# Replacing interface residues in an antibody Fv

The target was 2-oxo-4-hydroxy-4-carboxy-5-ureidoimidazoline decarboxylase from Pseudomonadota.

Target sequence: MSVSDGRRMSLTELNALPGDELVRRLGSVFEHSPWVAEGAGAARPFADFDAAHAAMMSVVLARSVDDQIAFLRAHPRLASRSRREAALAVESQAEQKAAGLDGVEEEKGELLDLLNRQYEERFGFPFIIAARENTIDSIIEALRRRMTASRDEEIAEALRQIATITRWRLGDLLETER

Starting Fv, numbered sequentially along each chain: VH: EVQLQQSGAELVKPGASVKLSCTASGFSITDYSIHWVKQRPEQGLEWIGRINAENSDTKYDPKFQGKATITADTSSNTAYLQLSSLTSEDTAVYYCARLYYTSYWGQGTTLTVSS VL: DIVLTQSQKFMSTSVGDRVSVTCKASQNILFFLAWYQQKPGQSPKALIYSAVQRQSGVPDRFTGSGSGTDFTLTISNVQSEDLAEYFCQQFFSFPLTFGGGTKLEIK

The two are predicted to dock like this:
Amino acid sequence: MSVSDGRRMSLTELNALPGDELVRRLGSVFEHSPWVAEGAGAARPFADFDAAHAAMMSVVLARSVDDQIAFLRAHPRLASRSRREAALAVESQAEQKAAGLDGVEEEKGELLDLLNRQYEERFGFPFIIAARENTIDSIIEALRRRMTASRDEEIAEALRQIATITRWRLGDLLETER
Amino acid sequence: EVQLQQSGAELVKPGASVKLSCTASGFSITDYSIHWVKQRPEQGLEWIGRINAENSDTKYDPKFQGKATITADTSSNTAYLQLSSLTSEDTAVYYCARLYYTSYWGQGTTLTVSS
Amino acid sequence: DIVLTQSQKFMSTSVGDRVSVTCKASQNILFFLAWYQQKPGQSPKALIYSAVQRQSGVPDRFTGSGSGTDFTLTISNVQSEDLAEYFCQQFFSFPLTFGGGTKLEIK
């Protein structure tokens, strides 16, 4: 238990953590949902990385559909405006104006904001996507495609995306194992 | 309380078309997709497709494209499966169902295609 | 298409035994798998959703386990009324697909 915050830990260390420390160390994996780490602790010792992630997902999946929707609602909206504003701050304004690039990026950001709002109005939770290899274009296309799903299909899809995101996040916290 | 009530058995000739119905109670078909599943003894369960009745969006297994048409009438809370150009291969029991999370199945409709 | 393989088509067991029915997916489907029971002449009945969650009204002797590609339905303390065929089904992506089934016989 001498492992400091932000260090990668072994699975053996994870299995030995006190309950409150387990919740604190895994808090970044599931957004605003400390009850997931708390519940997964009951399944320790975990046999491997996949078993640890599966235990956490099972805590979510054991809840009613209404509780799963509340869990999805706790996730932050994909913040297109923050990325637009950061891009403008990083690049010179003269270069952006000369290329017309800031106008194109602004239009896509506004479209993304509109689509996110429409998605939330339709489904009752924010749009969730595992964004590591997505561009703004591919996110817009995914939003349009997923808007046609039924609510039960989209709840399942959002949980699939969370499983992918949280697997990556858990992998970032644990030592790479063979 | 959630129930899916299917139409009765059908005996039809090859080449004809048939339209099977599935009426939901205890939920709205605009909130949950209705799926259709074919079952023959040696072929097991085969997913045909589903409809999102809110926007009439359909998805089909490719092997049923051109054979099956799924529609819905939201005012009667009813989904339909139409099968065209019937052959003996279409002889089966057809189920409607909700298949995500908790699932509910209709009682099945037996279709017999006989010359 | 995601192929679900139930490698044993037939299983024989005795009342009171524990039996496990397996289902292997051709790709990672996370937890998006259901288990159904179908008794002769009846429609399928839901047992397990999301790989591990028992549907309401299903006896505690039915348990689901696994994730990713390997899934198991375990029936503890088998009863004579458990004579049925058992199917897995994935709801990870379209087209939805079913396993080929496992017929459980009681000796």

Every structure here was modelled, and every binding effect is a prediction rather than a measurement.

## Candidate 1

Heavy Y32H+N55H with light Q53M+F94Y made the binder far inferior to the starting design in predicted binding. Originally, heavy Tyr32 lay against target Asp152, heavy Asn55 hydrogen-bonded to the backbone of target Thr148, and light Gln53 rested on target Leu61 and Ala62. The candidate gave no reliable complex, so no single replacement could be blamed. The start remained the working design.

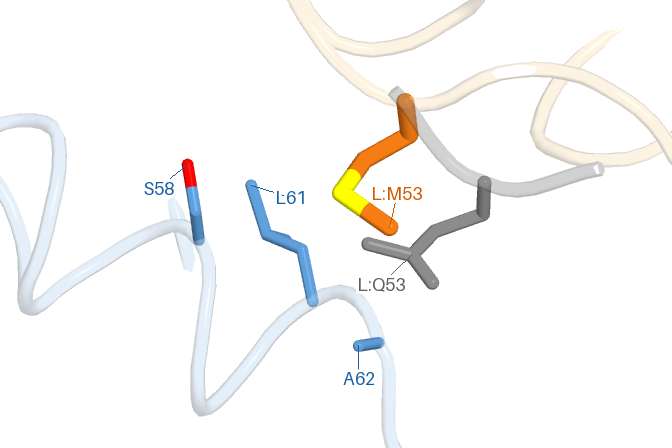
Light Q53M near target Ser58, Leu61 and Ala62, with the old side chain gray, the new one orange and target residues blue. Each close-up shows one of several predicted models, with close polar atoms joined by dashes; the text goes by what most predictions agree on, which may be fewer bonds.

## Candidate 2

Heavy N55Q with light F92E left an about equally good predicted binder. The longer heavy Gln55 traded a backbone hydrogen bond for packing against target Arg122 and Thr148. Light Glu92 kept the old contacts with target Arg160 and added a salt bridge. Gain and loss may have cancelled, and neither replacement was kept.

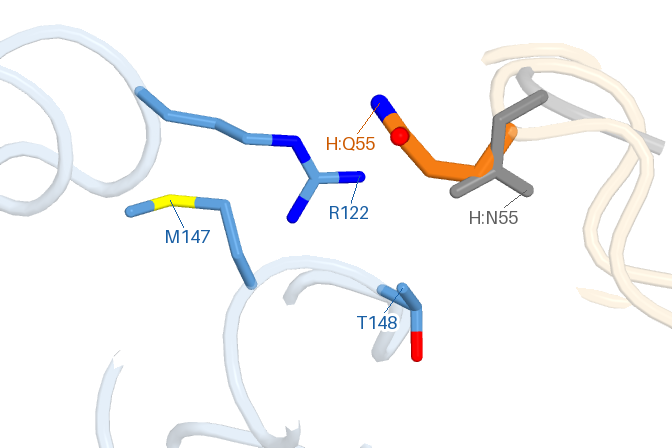
Heavy N55Q beside target Arg122, Met147 and Thr148.

## Candidate 3

The takeaway for heavy S33Y with light Q53F was that computed binding deteriorated sharply. Heavy Ser33 had hydrogen-bonded to target Ser150 and Glu153. A tyrosine ring may not fit so close to the target, although the candidate's placement was too uncertain to confirm this.

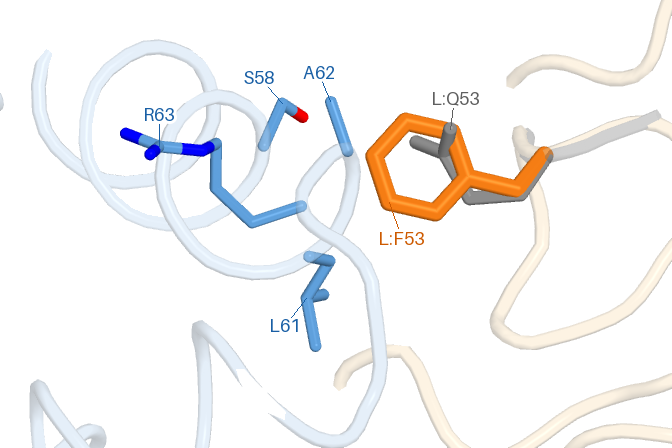
Light Q53F, laid onto the earlier pose, near target Ser58, Leu61 and Ala62.

## Candidate 4

With heavy Y32P+N52T+Y100D and light F32L, the binder was predicted to bind far more weakly than the working design. Heavy Asn52 had hydrogen-bonded to the backbone of target Thr148 and Ala149, while heavy Tyr100 and light Phe32 covered the target helix around Ala156. No dependable arrangement emerged, perhaps because loop recognition and aromatic packing were disturbed together.

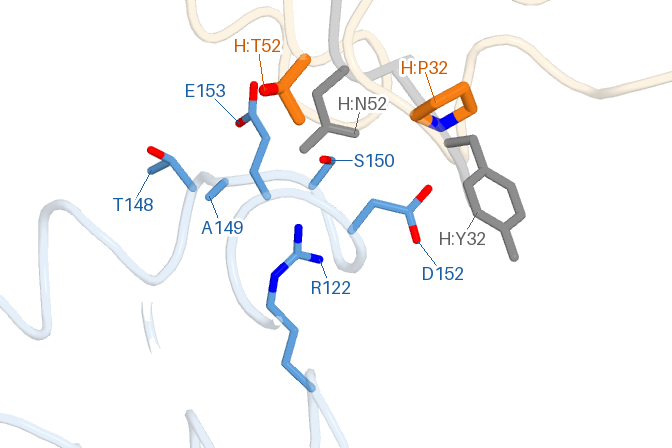
Heavy N52T and Y32P near target Thr148, Ala149, Ser150 and Asp152.

## Candidate 5

The light L30Y+F31D+F92R+F94Y replacements greatly reduced predicted affinity. The binding mode was unresolved, leaving only the old contacts as clues. Light Phe31 had covered target Ala54, Met57 and Leu61, a nonpolar patch poorly suited to aspartate. Light Phe92 had leaned on target Arg160, which another arginine might repel.

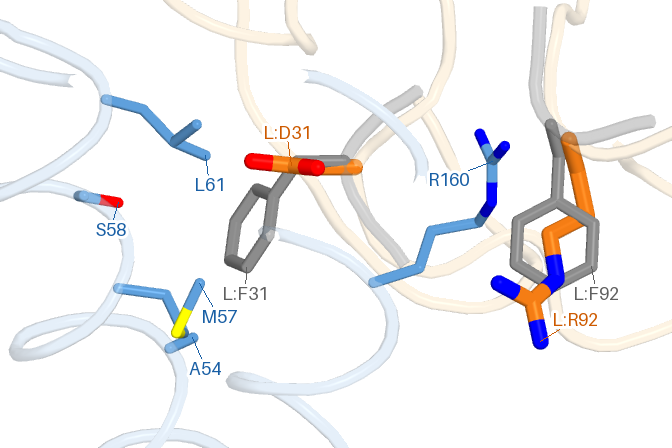
Light F92R and F31D, laid onto the earlier pose, with target Ala54, Met57, Leu61 and Arg160.

## Candidate 6

The binder was altered by heavy D57S+Y100L and light Q53N+F92Y, and its modelled grip loosened. Heavy Ser57 only grazed target Thr148, and heavy Leu100 no longer reached target Ala156. Light Asn53 gained a hydrogen bond to the backbone of target Leu61, while light Tyr92 behaved like phenylalanine. The packing lost with the smaller heavy side chains probably outweighed the new bond.

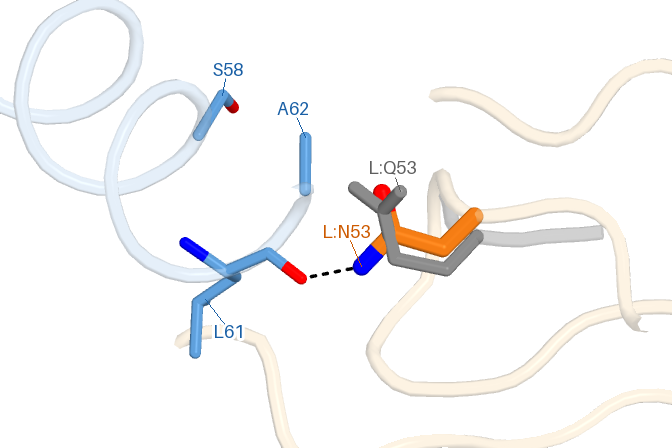
Light Q53N beside target Ser58, Leu61 and Ala62.

## Candidate 7

In predicted binding, heavy Y32R+N52W+E54W with light Q53Y was far inferior to the working design. Tryptophans displaced both heavy Asn52, which had bonded to the target loop's backbone, and heavy Glu54, the salt-bridge partner of target Arg122. Bulky rings plausibly suited this polar region badly, but there was no trustworthy complex to inspect.

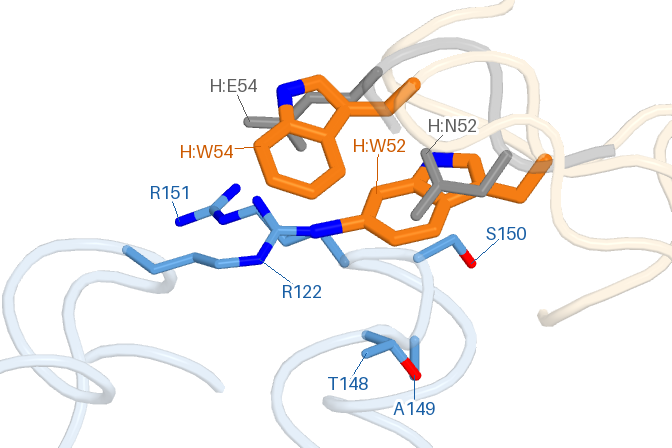
Heavy N52W and E54W near target Arg122, Thr148, Ala149 and Ser150.

## Candidate 8

Light L30V+F91H left a weaker predicted binder. Light Val30 still met target Ala163, and light His91 retained the backbone hydrogen bond to target Arg160. The direct contacts therefore did not explain the decline, though unchanged light Phe32 lost its packing against target Ala156, suggesting an indirect shift.

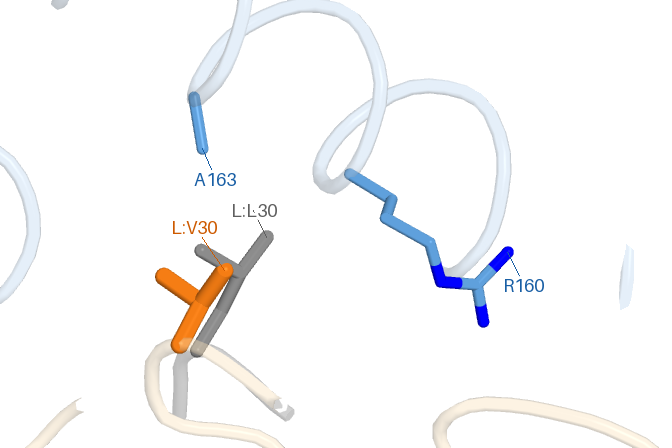
Light L30V near target Arg160 and Ala163.

## Candidate 9

For heavy N52M+N55Q with light L30F+F32Q, the takeaway was a steep fall in computed binding. Methionine lacked the hydrogen-bonding amide of heavy Asn52, and glutamine lacked the ring that light Phe32 had laid across target Ala156, Leu159 and Arg160. Either loss could have mattered, but the Fv could not be placed with confidence.

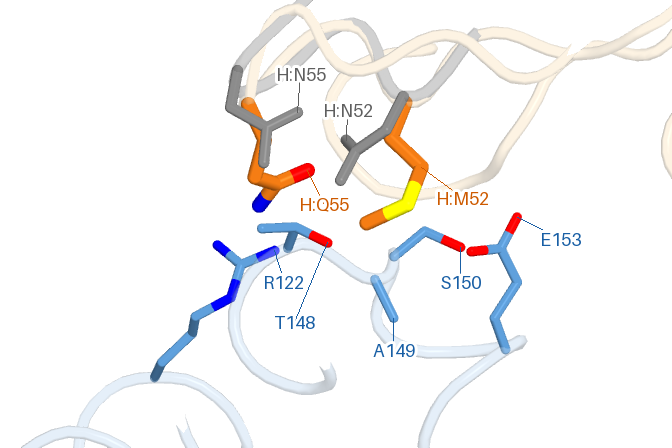
Heavy N52M and N55Q, laid onto the earlier pose, near target Arg122, Thr148 and Ala149.

## Candidate 10

Carrying heavy Y32T+K59F, the binder was expected to bind about as strongly as the working design. Heavy Thr32 exchanged packing against target Asp152 for a hydrogen bond, so a ring seemed dispensable there. Heavy Lys59 had only brushed target Thr148, and phenylalanine found no lasting contact. Neither replacement was carried forward.

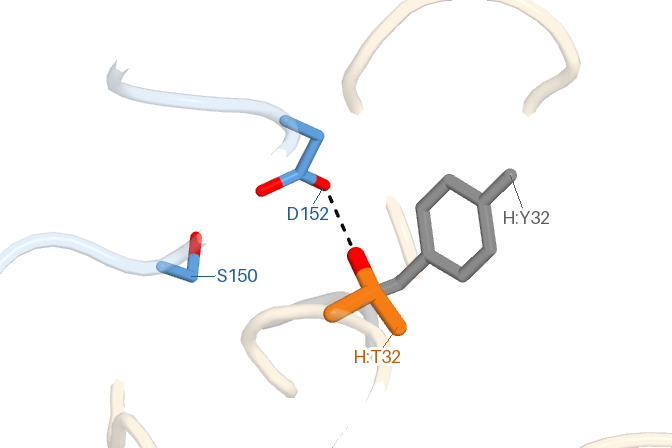
Heavy Y32T beside target Ser150 and Asp152.

## Candidate 11

The light Q53W+F92Q replacements were roughly neutral for predicted affinity. Light Trp53 lay on target Ala62 and Ser64, away from Leu61, and light Gln92 lost the backbone hydrogen bond to target Arg160. Elsewhere, heavy Tyr101 switched its hydrogen bond from target Ala156 to Gln68. Contacts apparently moved without net benefit, and the working design stood.

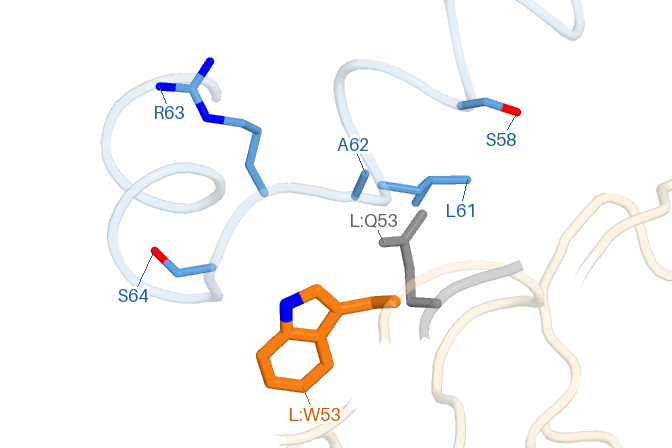
Light Q53W near target Leu61, Ala62 and Ser64.

## Candidate 12

Heavy S33A+E54D altered the binder and tightened its predicted grip. Heavy Asp54 preserved the salt bridge to target Arg122, while heavy Ala33 gave up serine's hydrogen bonds to target Ser150 and Glu153. Heavy Tyr32 and Tyr101 also lost contacts, so the interface offered no clear explanation. Possibly the shorter acid cost less flexibility to hold in place, or alanine was easier to bury than a hydroxyl. Both replacements entered the working design.

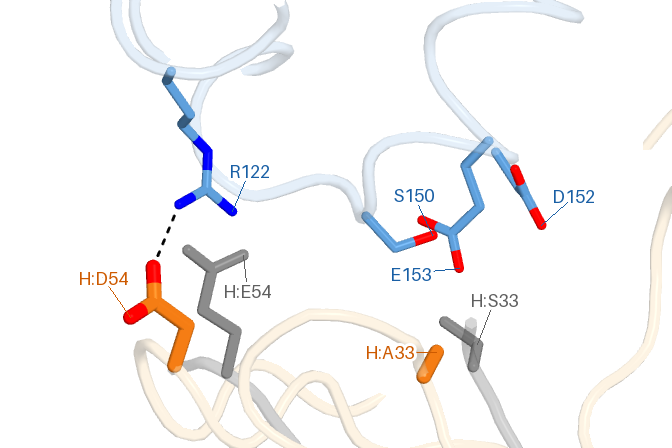
Heavy S33A and E54D with target Arg122, Ser150 and Glu153.

## Candidate 13

In modelled binding, heavy Y100F with light F31L+F91W+F94Y made the binder superior to the working design. Heavy Phe100 and light Leu31 preserved their predecessors' packing. The larger light Trp91 reached target Ala156, and the hydroxyl of light Tyr94 added a hydrogen bond to target Glu153. These additions plausibly helped, though neither was isolated, and light F94Y had also appeared in the much poorer candidates 1 and 5. All four replacements were kept.

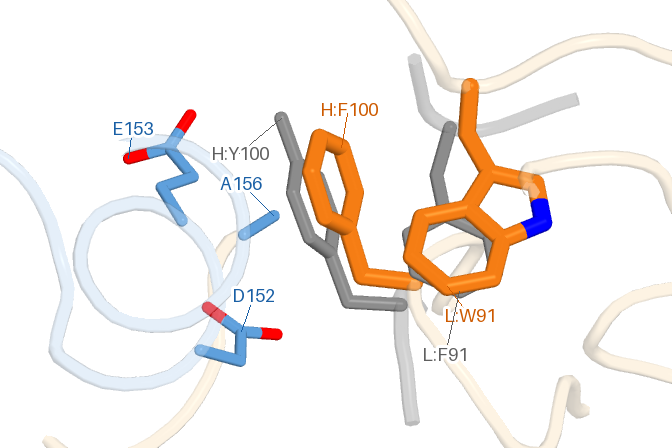
Heavy Y100F and light F91W near target Asp152, Glu153 and Ala156.

## Candidate 14

Heavy A33D+D54A with light V52T+W91F left a much weaker predicted binder. Heavy Asp33 hydrogen-bonded to target Ser150 but brought its negative charge close to target Glu153, and heavy Ala54 forfeited the salt bridge to target Arg122. Light Phe91 lost the packing against target Ala156, while light Thr52 stayed peripheral. Heavy Arg50, Asn52 and Asp57 lost contacts too, so poorly matched charges may have unsettled the neighborhood.

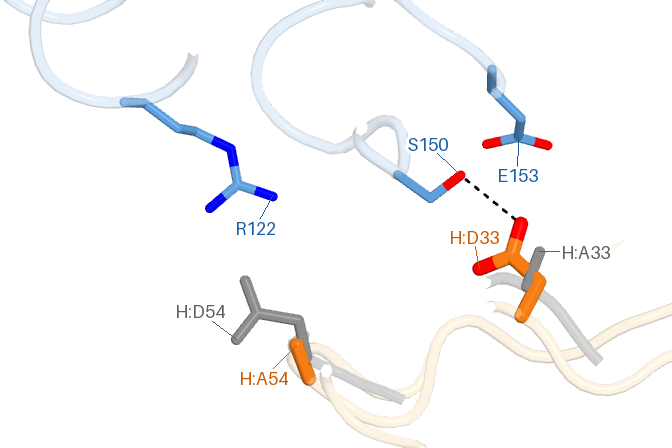
Heavy A33D and D54A with target Arg122, Ser150 and Glu153.

## Candidate 15

The takeaway for light L30N+W91E was that predicted binding improved. Light Asn30, like leucine before it, only skimmed the target. Light Glu91 exchanged packing against target Ala156 for a backbone hydrogen bond to target Arg160. An acid may suit the vicinity of that arginine, but no salt bridge appeared, and phenylalanine and histidine had made the same bond earlier. With heavy Asn55, Phe100 and Tyr101 also losing contacts, the cause stayed uncertain. Both replacements joined the working design.

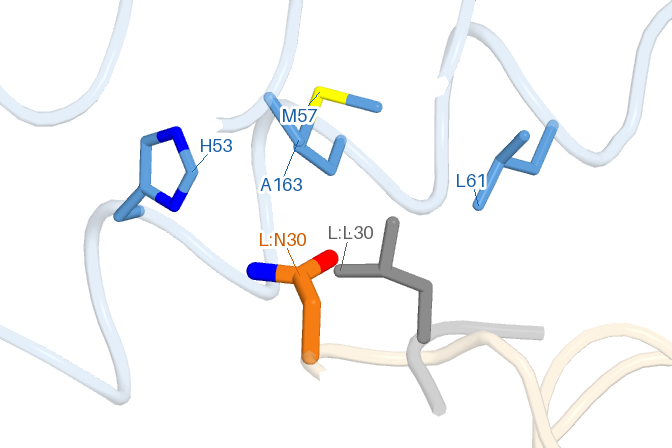
Light L30N near target His53, Met57, Leu61 and Ala163.

## Candidate 16

With heavy D31R+D57F and light N30L+F32M, the binder was computed to bind far more weakly than the working design. Heavy Asp31 had shared a main-chain hydrogen bond with target Asp152, heavy Asp57 had touched target Thr148, and light Phe32 had spanned target Leu61, Arg160 and Ala163. Losing that ring may have been costly, but no convincing complex was available to check.

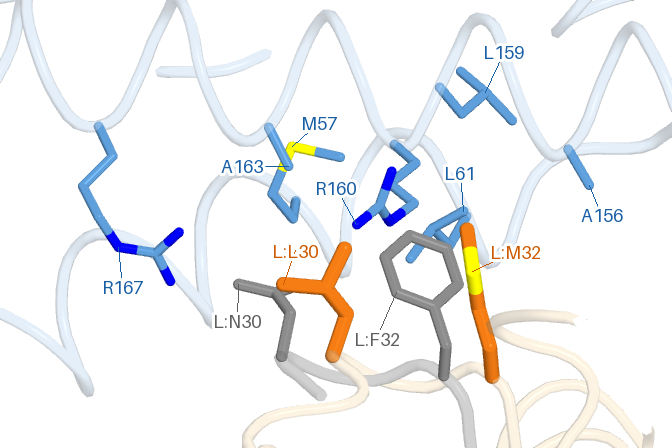
Light F32M and N30L among target Met57, Leu61, Arg160 and Ala163.

## Candidate 17

The heavy A33N and light Q53K replacements sharply reduced predicted affinity. Heavy Ala33 had by now nestled against target Glu153, with backbone hydrogen bonds to target Ser150 and Asp152, probably leaving little room for asparagine. Light Gln53 had bonded to the backbone of target Ser58. The new geometry was too uncertain to separate the effects, and neither replacement was kept.

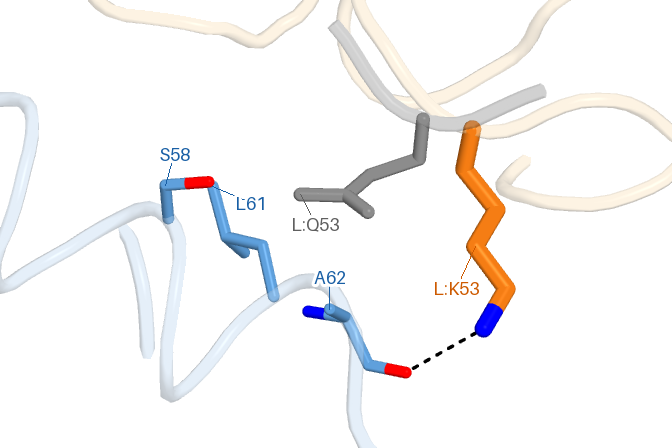
Light Q53K beside target Ser58, Leu61 and Ala62.

## The resulting design

Candidate 15 was the best overall, with far better predicted binding than the start and a confidently modelled interface. It carried heavy S33A+E54D+Y100F and light L30N+F31L+F91E+F94Y.

Final sequence: VH: EVQLQQSGAELVKPGASVKLSCTASGFSITDYAIHWVKQRPEQGLEWIGRINADNSDTKYDPKFQGKATITADTSSNTAYLQLSSLTSEDTAVYYCARLFYTSYWGQGTTLTVSS VL: DIVLTQSQKFMSTSVGDRVSVTCKASQNINLFLAWYQQKPGQSPKALIYSAVQRQSGVPDRFTGSGSGTDFTLTISNVQSEDLAEYFCQQEFSYPLTFGGGTKLEIK

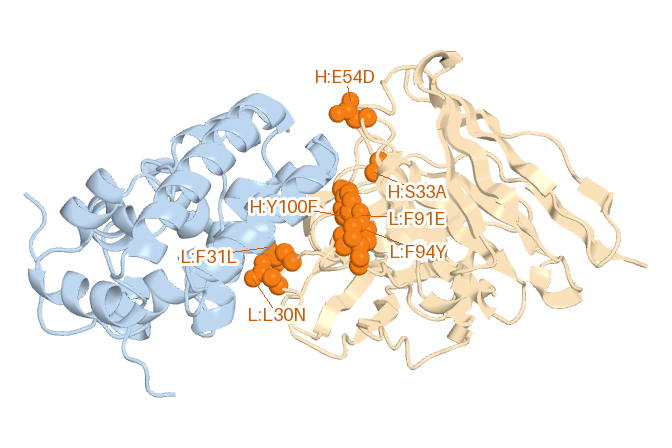
The final complex, with the target pale blue, the binder pale orange and side chains that differ from the start as orange spheres.

## What this target wants from a binder

Around the target's Thr148 to Glu153 stretch, the predictions favored compact side chains and complementary charges: alanine at heavy 33, asparagine at heavy 52 to bond with the loop backbone, and an acid at heavy 54 facing target Arg122. Target Glu153 was met by a salt bridge from heavy Arg50, which was never varied, and a hydrogen bond from light Tyr94.

On the target helices, they favored nonpolar cover: heavy Phe100 on target Ala156, heavy Tyr101 on target Leu159, light Leu31 on target Met57 and Leu61, and light Phe32 between target Leu61 and Arg160. The backbones of light Glu91 and Phe92 also held that arginine.

The predictions argued against larger or acidic residues at heavy 33, charge at light 31, and giving up heavy Asn52, the acid at heavy 54, or the rings at heavy 100 and light 32. Because replacements always came in groups, each of these preferences remains an inference.